# Mutating a minibinder against a Roseateles response regulator

The target is a response regulator transcription factor from unclassified Roseateles.

Target sequence, possibly a single domain: MTHGASPFTAREGDILDAIAHGLSCREIGAALGISESTVRKHRSNMLAKVGAHNAAGLVVVARLRGWLRQPQGPPGRSSALRA

Starting minibinder: SPEEIAREHREFLRRLDQALERVLLEGGRLPRESQERLQALLDEIERALDESGRREERLARMPGGEERIEREYRRSTRIVERILDRIEAIFRAA

Structure prediction before any mutation:
Amino acid sequence: MTHGASPFTAREGDILDAIAHGLSCREIGAALGISESTVRKHRSNMLAKVGAHNAAGLVVVARLRGWLRQPQGPPGRSSALRA
Amino acid sequence: SPEEIAREHREFLRRLDQALERVLLEGGRLPRESQERLQALLDEIERALDESGRREERLARMPGGEERIEREYRRSTRIVERILDRIEAIFRAA
Repeated sequence: MTHGASPFTAREGDILDAIAHGLSCREIGAALGISESTVRKHRSNMLAKVGAHNAAGLVVVARLRGWLRQPQGPPGRSSALRA
Repeated sequence: SPEEIAREHREFLRRLDQALERVLLEGGRLPRESQERLQALLDEIERALDESGRREERLARMPGGEERIEREYRRSTRIVERILDRIEAIFRAA
């Protein structure tokens, strides 16, 4: 089975990774240097793109469809995966 | 408190994602019956989250819905965590 291309832009991919790590929209905004309201707009668009309704649903879809890569670097869950 | 809720949310998403990764990376090594049970449990998770999301959307249109949305989130989280318990038990028995 080929992994489908992600429907998310590069910015949306950054936000997706952060959501999967459990960051709030406020924390994501701080990490990416954008406003919390901008993050909320991105999240809303991302949810609509895939038919998900909340962060957990988005994480399920993204993980199962291969849109989340293995964690890399500081914001990742690298310690959990390598332990 | 808001910090407590944020911590619980982070822990829940970490646990959910860890379980999904394990199914994807290790599930194929299990007996066929166990693989079928894992797929059914993943379907249950998706249905539970979809149903909860629809309820949250309806509550968002109601006066005072914010507190009810938090209650719905906690209820759905508990349901998903029980499903994760079953996924983890399958791997423990293997």

Every structure and binding outcome here comes from computation, and none has been measured.

## R10L/L16W/D50N/E57H

The modeled complex suggests that R10L/L16W/D50N/E57H greatly loosens binding relative to the starting design. Originally, binder Arg10 forms a salt bridge with target Glu27, binder Leu16 rests on target Ala56 and Val60, and binder Asp50 and Glu57 hydrogen-bond to target His53. The mutant cannot be placed reliably on the target. Lost polar contacts or an oversized tryptophan could be responsible. The starting sequence remains the working design.

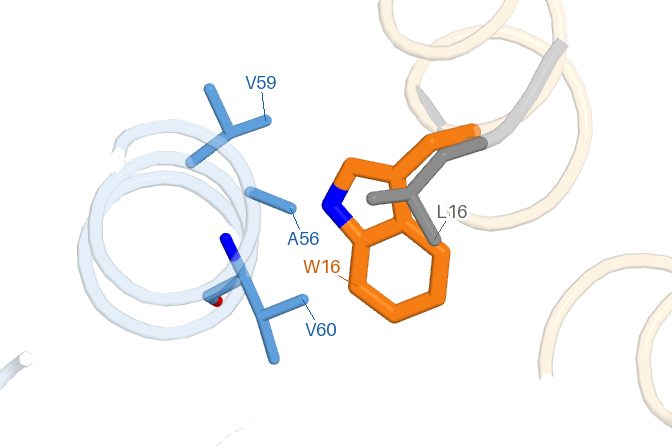
L16W overlaid on the earlier pose, with the old side chain gray, the new one orange, and target Ala56, Val59 and Val60 blue. These views use one predicted model apiece and draw its polar contacts as dashes; the discussion ignores those that don't recur across predictions.

## A6R

A6R renders the binder more potent in its predicted binding. Binder Ala6, on the first helix, has no lasting contact with the target, whereas arginine reaches target Glu27 and forms a salt bridge. That carboxylate already pairs with binder Arg10 and appears to welcome another long, positive side chain. A6R joins the working design.

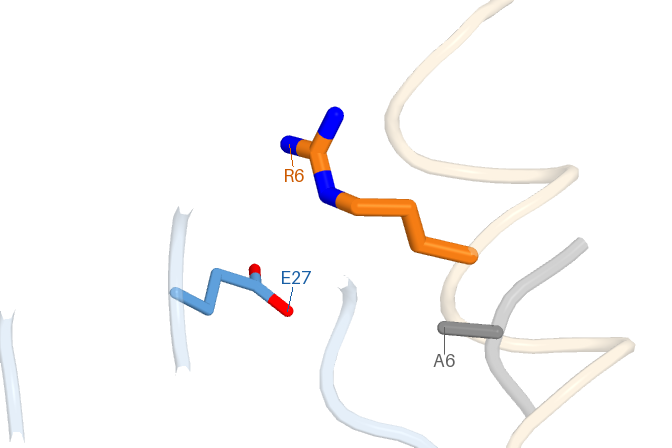
A6R beside target Glu27.

## L42F

With L42F installed, the design is expected to prove a far inferior binder. Binder Leu42, on the second helix, makes no consistent target contact in the working design, and the mutant has no dependable bound arrangement. The contacts do not explain the loss, though a rigid ring might disturb the binder's own packing. Leucine stays.

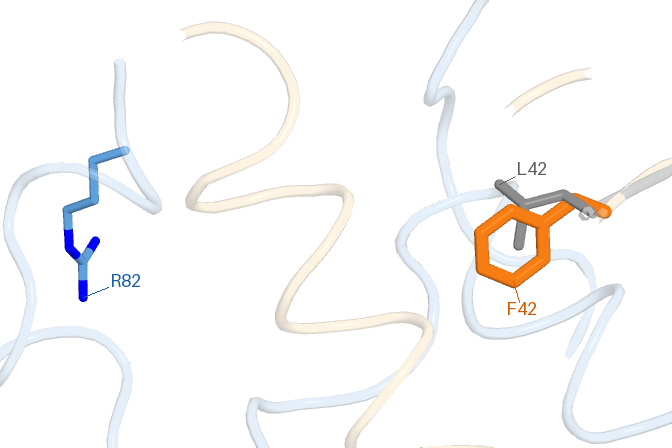
L42F with target Arg82.

## L20S

The L20S mutant is one to drop, with much worse predicted binding. Binder Leu20 lies against target Val60 and Arg63, and with serine the binding geometry becomes uncertain. Leucine can cover both a valine and the hydrocarbon stem of an arginine, a surface that serine is probably too short and polar to bury.

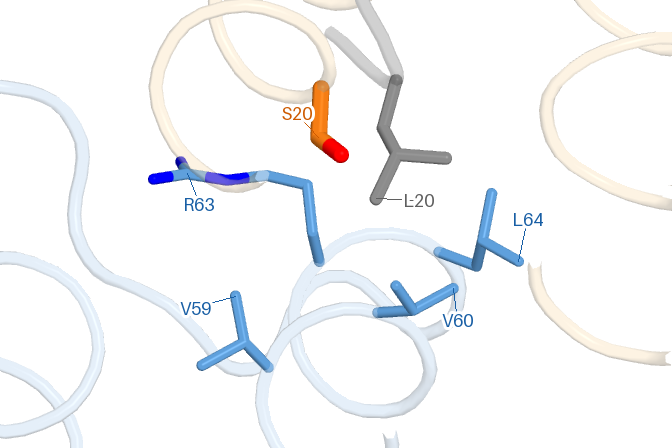
L20S with target Val59, Val60, Arg63 and Leu64.

## L24K

Under L24K, the interface is predicted to become weaker. Binder Leu24 nestles against target Arg63 and Leu64, while lysine only grazes target Arg63 and Gly66. Binder Glu21 also loses its contact with target Pro71. The likely cost is giving up nonpolar packing while placing a positive charge beside an arginine. The working design keeps leucine.

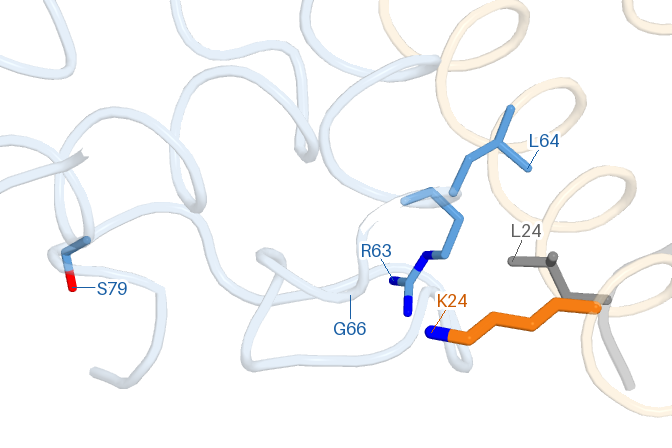
L24K with target Arg63, Leu64 and Gly66.

## L13Y

The modeled complex suggests that L13Y tightens binding relative to the working design. Binder Leu13 contacts only target Ala56. Tyrosine spreads across target Ile19, Ala20, Gly22, Ala55, Ala56 and Val59, and hydrogen-bonds to the backbone of that same Ala56. The small residues in this patch probably leave room for a broad ring and expose backbone to its hydroxyl.

Elsewhere, binder His9 gains a hydrogen bond to the backbone of target Gly22, while binder Leu16, Asp17 and Asp50 lose their respective interactions with target Ala56, Val59 and His53. The trade is favorable, and L13Y is carried forward.

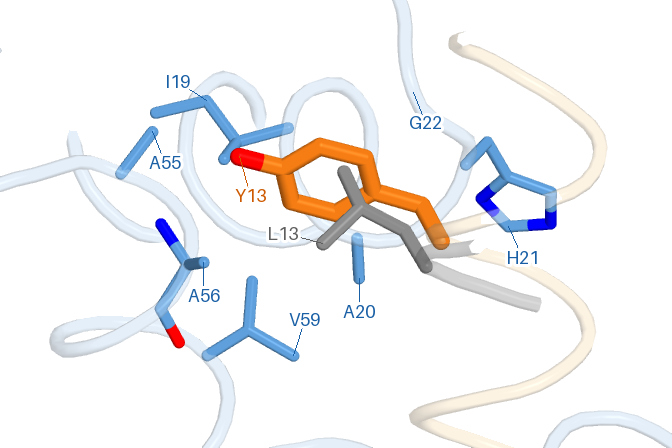
L13Y among target Ile19, Ala20, Gly22, Ala55, Ala56 and Val59.

## Q35F/L38F/L42I

Q35F/L38F/L42I leaves the binder much less potent in its computed binding. Binder Gln35 and Leu38 have no regular target partners, and binder Leu42 merely brushes target Leu64. No trustworthy complex emerges for the mutant. So little direct contact cannot account for the loss, which may arise within the binder's fold. These mutations are set aside.

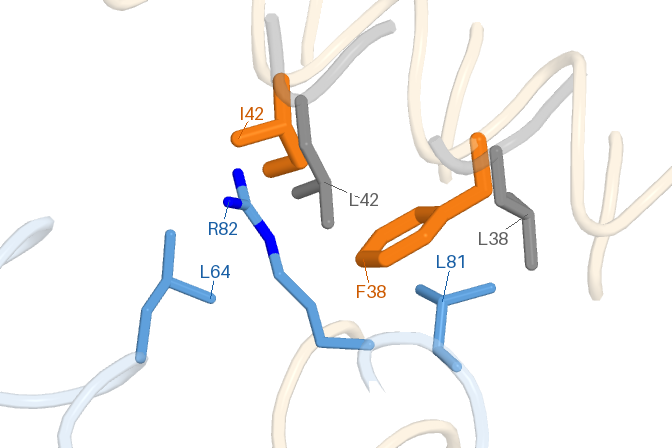
L42I and L38F overlaid on the earlier pose, with target Leu64, Leu81 and Arg82.

## L16K/E21D/L38Y/E57K

With L16K/E21D/L38Y/E57K installed, the prediction is for a far inferior binder. Beforehand, binder Leu16, Glu21 and Glu57 meet target Val60, Pro71 and His53, respectively, while binder Leu38 has no steady partner. The mutant's placement is unresolved. A charge against the valine or a broken hydrogen bond to the histidine could be costly, but neither is tested alone. The working design stands.

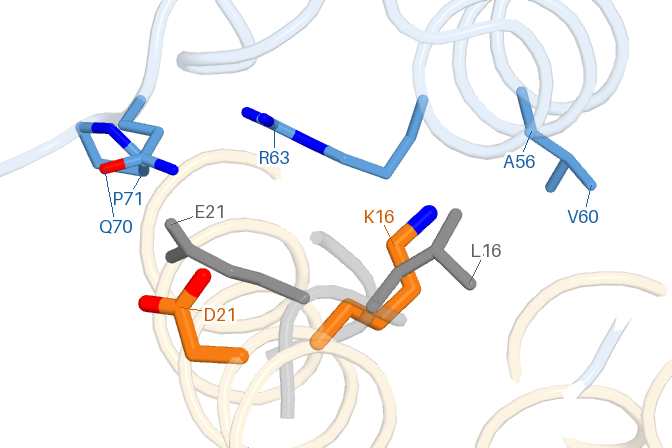
E21D and L16K overlaid on the earlier pose, with target Ala56, Val60, Arg63 and Pro71.

## L20I/L24I/L25F/L49E

The L20I/L24I/L25F/L49E mutant is dropped, as it is expected to bind far worse. Binder Leu20 and Leu24 together cover target Val60, Arg63 and Leu64, binder Leu49 sits on target Ala56 and Gly57, and binder Leu25 makes no stable contact. The mutant yields no convincing complex. Glutamate may be hard to bury against alanine and glycine, and the isoleucines, which branch nearer the backbone, may also fit poorly.

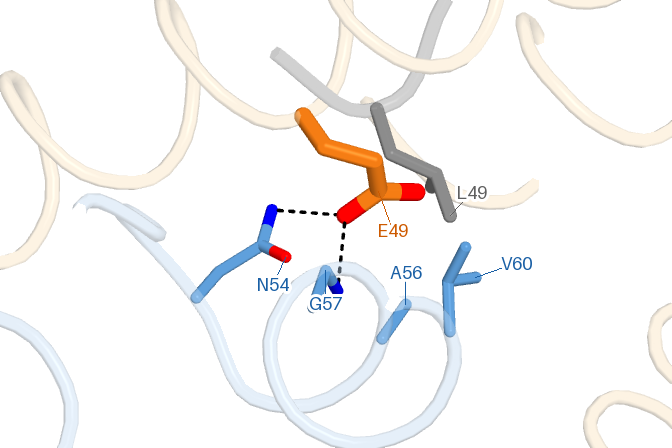
L49E with target Asn54, Ala56, Gly57 and Val60.

## H9R/F12Y/L16M/E46I

Under H9R/F12Y/L16M/E46I, the modeled interface becomes stronger. Binder Arg9 leans on target Gly22, replacing histidine's backbone hydrogen bond, and binder Tyr12 loses phenylalanine's faint contact with target Ala56. Binder Met16 keeps leucine's contact with target Val60 and adds target Ala56. Binder Ile46 only skims target Val60 and Leu64, where glutamate pressed on the valine, but binder Ile45 and Leu49 now close onto that valine.

A more hydrophobic surround for target Val60 is a plausible explanation, although no single mutation can claim the gain. All four enter the working design.

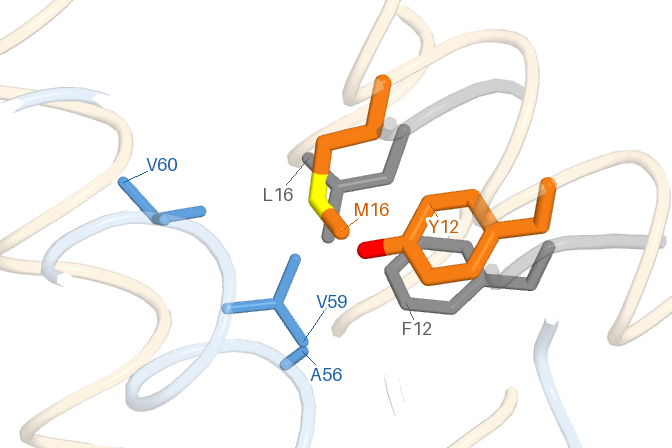
L16M and F12Y with target Ala56, Val59 and Val60.

## Y13L

The modeled complex suggests that Y13L sharply loosens binding compared with the working design. The wide footprint of binder Tyr13 shrinks to target Ala56 alone, and its hydrogen bond disappears. Binder Arg9 also leaves target Gly22, and binder Arg54 loses its hydrogen bond to target His53. Reversing a mutation checks whether it still matters in a changed background, and tyrosine evidently does, so it stays.

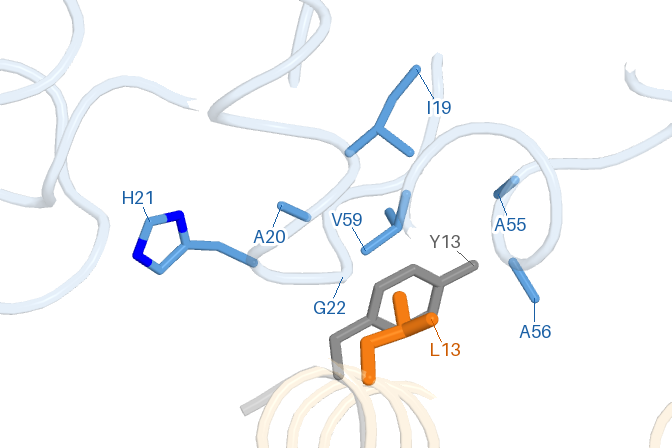
Y13L among target Ile19, Ala20, Gly22, Ala55, Ala56 and Val59.

## D17E/L20H/I46S/E56M

D17E/L20H/I46S/E56M is predicted to render the binder far less potent. In the working design, binder Asp17 forms a salt bridge with target Arg63, and binder Leu20 covers target Val60 and Arg63. Binder Ile46 and Glu56 make only glancing contacts. The mutant has no well-defined binding mode. Putting a polar residue at binder position 20 echoes L20S, though the other mutations may share the blame. None is kept.

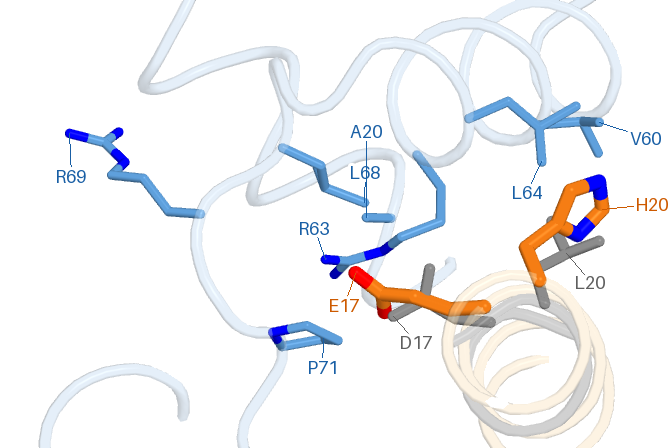
D17E and L20H overlaid on the earlier pose, with target Ala20, Val60, Arg63 and Leu64.

## R54S

With R54S installed, the design is expected to prove an inferior binder. Binder Arg54 lies along target His53 and hydrogen-bonds to it, whereas serine hardly reaches it. This position appears to need enough length to meet the histidine ring. Serine is not adopted.

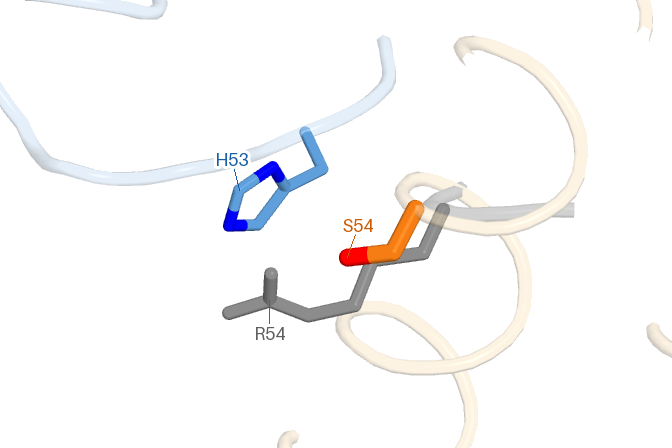
R54S beside target His53.

## D17N/E21D/R54K

The D17N/E21D/R54K mutant is a keeper, with better predicted binding. Binder Asn17 gives up aspartate's salt bridge to target Arg63, but rests against that arginine and hydrogen-bonds both to it and to the backbone of target Ala20. Binder Asp21 adds packing and a salt bridge with target Arg63, where glutamate had no steady partner. Binder Lys54 stays against target His53 without arginine's hydrogen bond, and binder Met16 trades target Ala56 for Val59.

An amide can both donate and accept hydrogen bonds, which may suit the space between backbone and arginine, but its contribution is not isolated. All three mutations are carried forward.

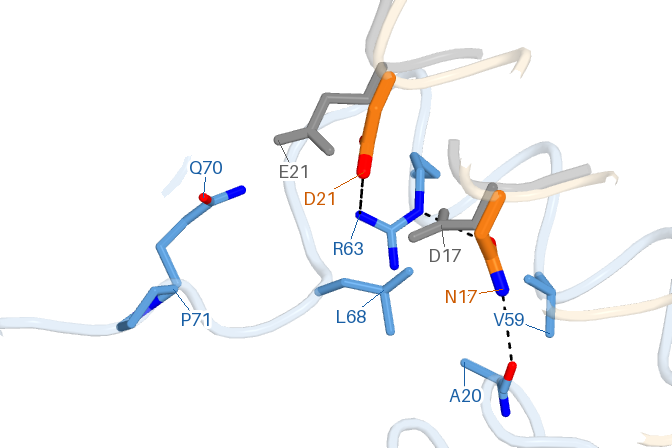
D17N and E21D with target Ala20, Val59 and Arg63.

## R10L/L20N/L24V

Under R10L/L20N/L24V, the computed interface becomes much weaker. The mutations remove the charge that pairs binder Arg10 with target Glu27, and replace the binder leucines covering target Val60, Arg63 and Leu64. No reliable bound structure results. Given L20S, the polar residue at binder position 20 is a reasonable suspect, though all three could contribute. The working design is unchanged.

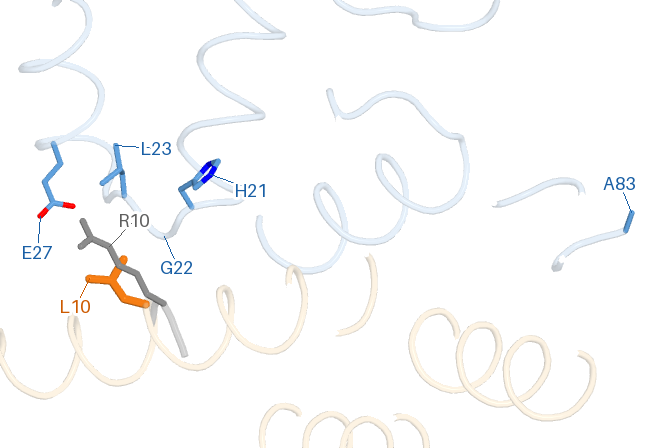
R10L with target His21, Gly22, Leu23 and Glu27.

## D21L

The modeled complex suggests that D21L leaves binding about level with the working design. Binder Leu21 cannot keep aspartate's salt bridge, but it settles against target Arg63, Pro71 and Gln72. Binder Asn17 meanwhile loses its packing against that arginine. Either the new contacts offset the losses or the salt bridge contributes little. Aspartate is retained.

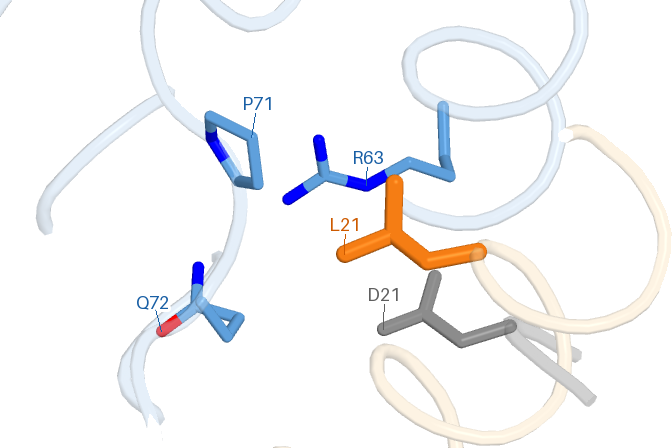
D21L with target Arg63, Pro71 and Gln72.

## Y13H/N17Q/G53T/K54L

Y13H/N17Q/G53T/K54L makes the binder far less potent in its modeled binding. Beforehand, binder Tyr13 and Asn17 both hydrogen-bond to target backbone, binder Gly53 lightly touches target His53 and Asn54, and binder Lys54 lies against that histidine. The mutant cannot be positioned with confidence. A shorter ring at binder position 13 may fail to reproduce tyrosine's reach, consistent with Y13L, but the other mutations cloud that reading. All four are discarded.

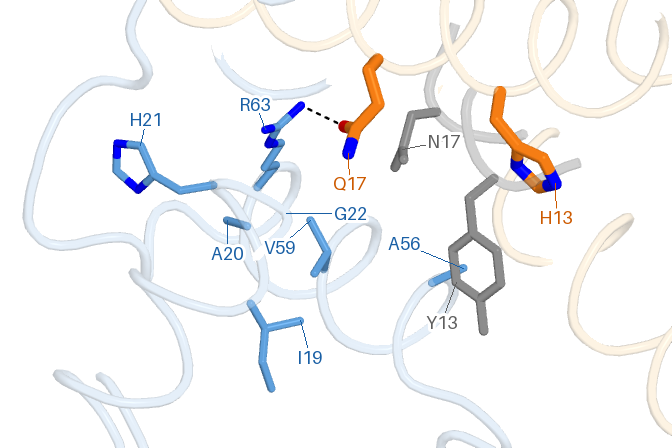
Y13H and N17Q with target Ile19, Ala20, Gly22, Ala56, Val59 and Arg63.

## D21E

With D21E installed, the design is predicted to be a roughly equivalent binder. Binder Glu21 loses aspartate's packing and salt bridge with target Arg63, and binder Asn17 no longer rests against that arginine. Binder Arg10 and Leu42 pick up target Leu23 and Leu64, respectively. Together with D21L, this suggests that a salt bridge visible in a model can be dispensable. The working design keeps aspartate.

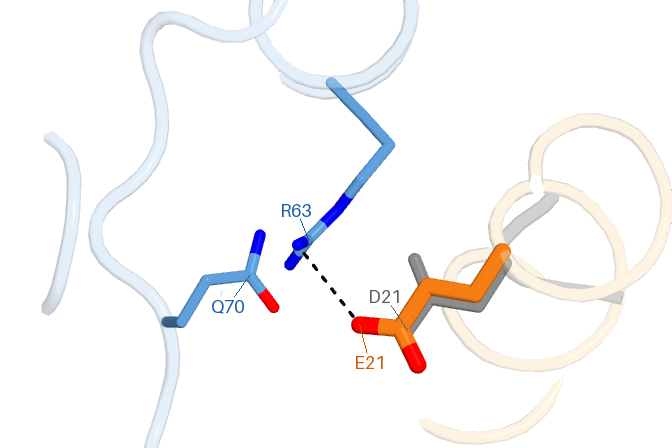
D21E with target Arg63 and Gln70.

## M16L/N17G/I46L/D50S

The M16L/N17G/I46L/D50S mutant brings no clear gain or loss in predicted binding. Binder Leu16 holds target Val60 but loses target Val59, and binder Gly17 forfeits asparagine's hydrogen bonds. Binder Leu46 sits more fully on target Val60, binder Tyr13 adds target Ala55, and binder Ser50, like aspartate, makes only marginal contact. Improved packing may balance the losses, or those hydrogen bonds may be worth little. The mutations are not carried forward.

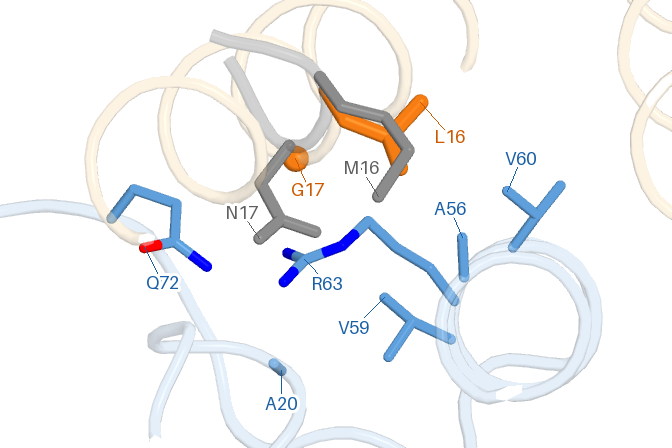
N17G and M16L with target Ala20, Ala56, Val59, Val60 and Arg63.

## The final design

The best design overall carries A6R/H9R/F12Y/L13Y/L16M/D17N/E21D/E46I/R54K. It is predicted to bind far better than the starting minibinder, and its interface is modeled with confidence.

Final sequence: SPEEIRRERREYYRRMNQALDRVLLEGGRLPRESQERLQALLDEIIRALDESGKREERLARMPGGEERIEREYRRSTRIVERILDRIEAIFRAA

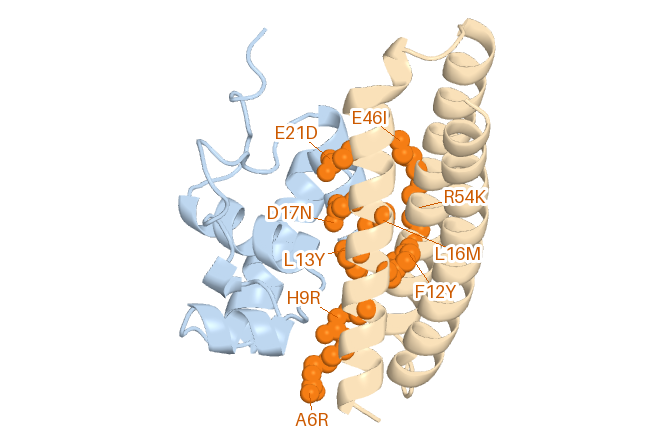
The whole final complex, with the target pale blue, the binder pale orange, and side chains that differ from the start as orange spheres.

## What this target wants from a binder

The predictions most clearly favor tyrosine at binder position 13, where it spans target Ile19, Ala20, Gly22, Ala56 and Val59 and hydrogen-bonds to backbone. They also favor nonpolar cover along the target helix from Ala56 to Leu64, supplied by binder Leu20, Leu24, Ile45 and Leu49, with methionine or leucine at position 16. Single mutations support Leu20 and Leu24, while the case for the others rests on contacts and combined mutants.

Around this core, the predictions favor matched polar partners. Binder Arg6, Arg9 and Arg10 all form salt bridges with target Glu27 in the final model, though only A6R is tested alone. Target His53 is met by a long arginine or lysine at binder position 54 and a hydrogen bond from binder Glu57, while binder Glu56 hydrogen-bonds to target Asn54. Binder Asn17 and Asp21 engage target Arg63 but appear replaceable: position 21 accepts leucine or glutamate, and position 17 tolerates glycine in one combination.

On the binder, the predictions argue against shrinking Tyr13 or the side chain at 54, making position 20 polar, and placing lysine at 24 or phenylalanine at 42. Charges at binder positions 16 and 49 and removal of Arg10 also look risky, although that evidence comes only from combined mutations.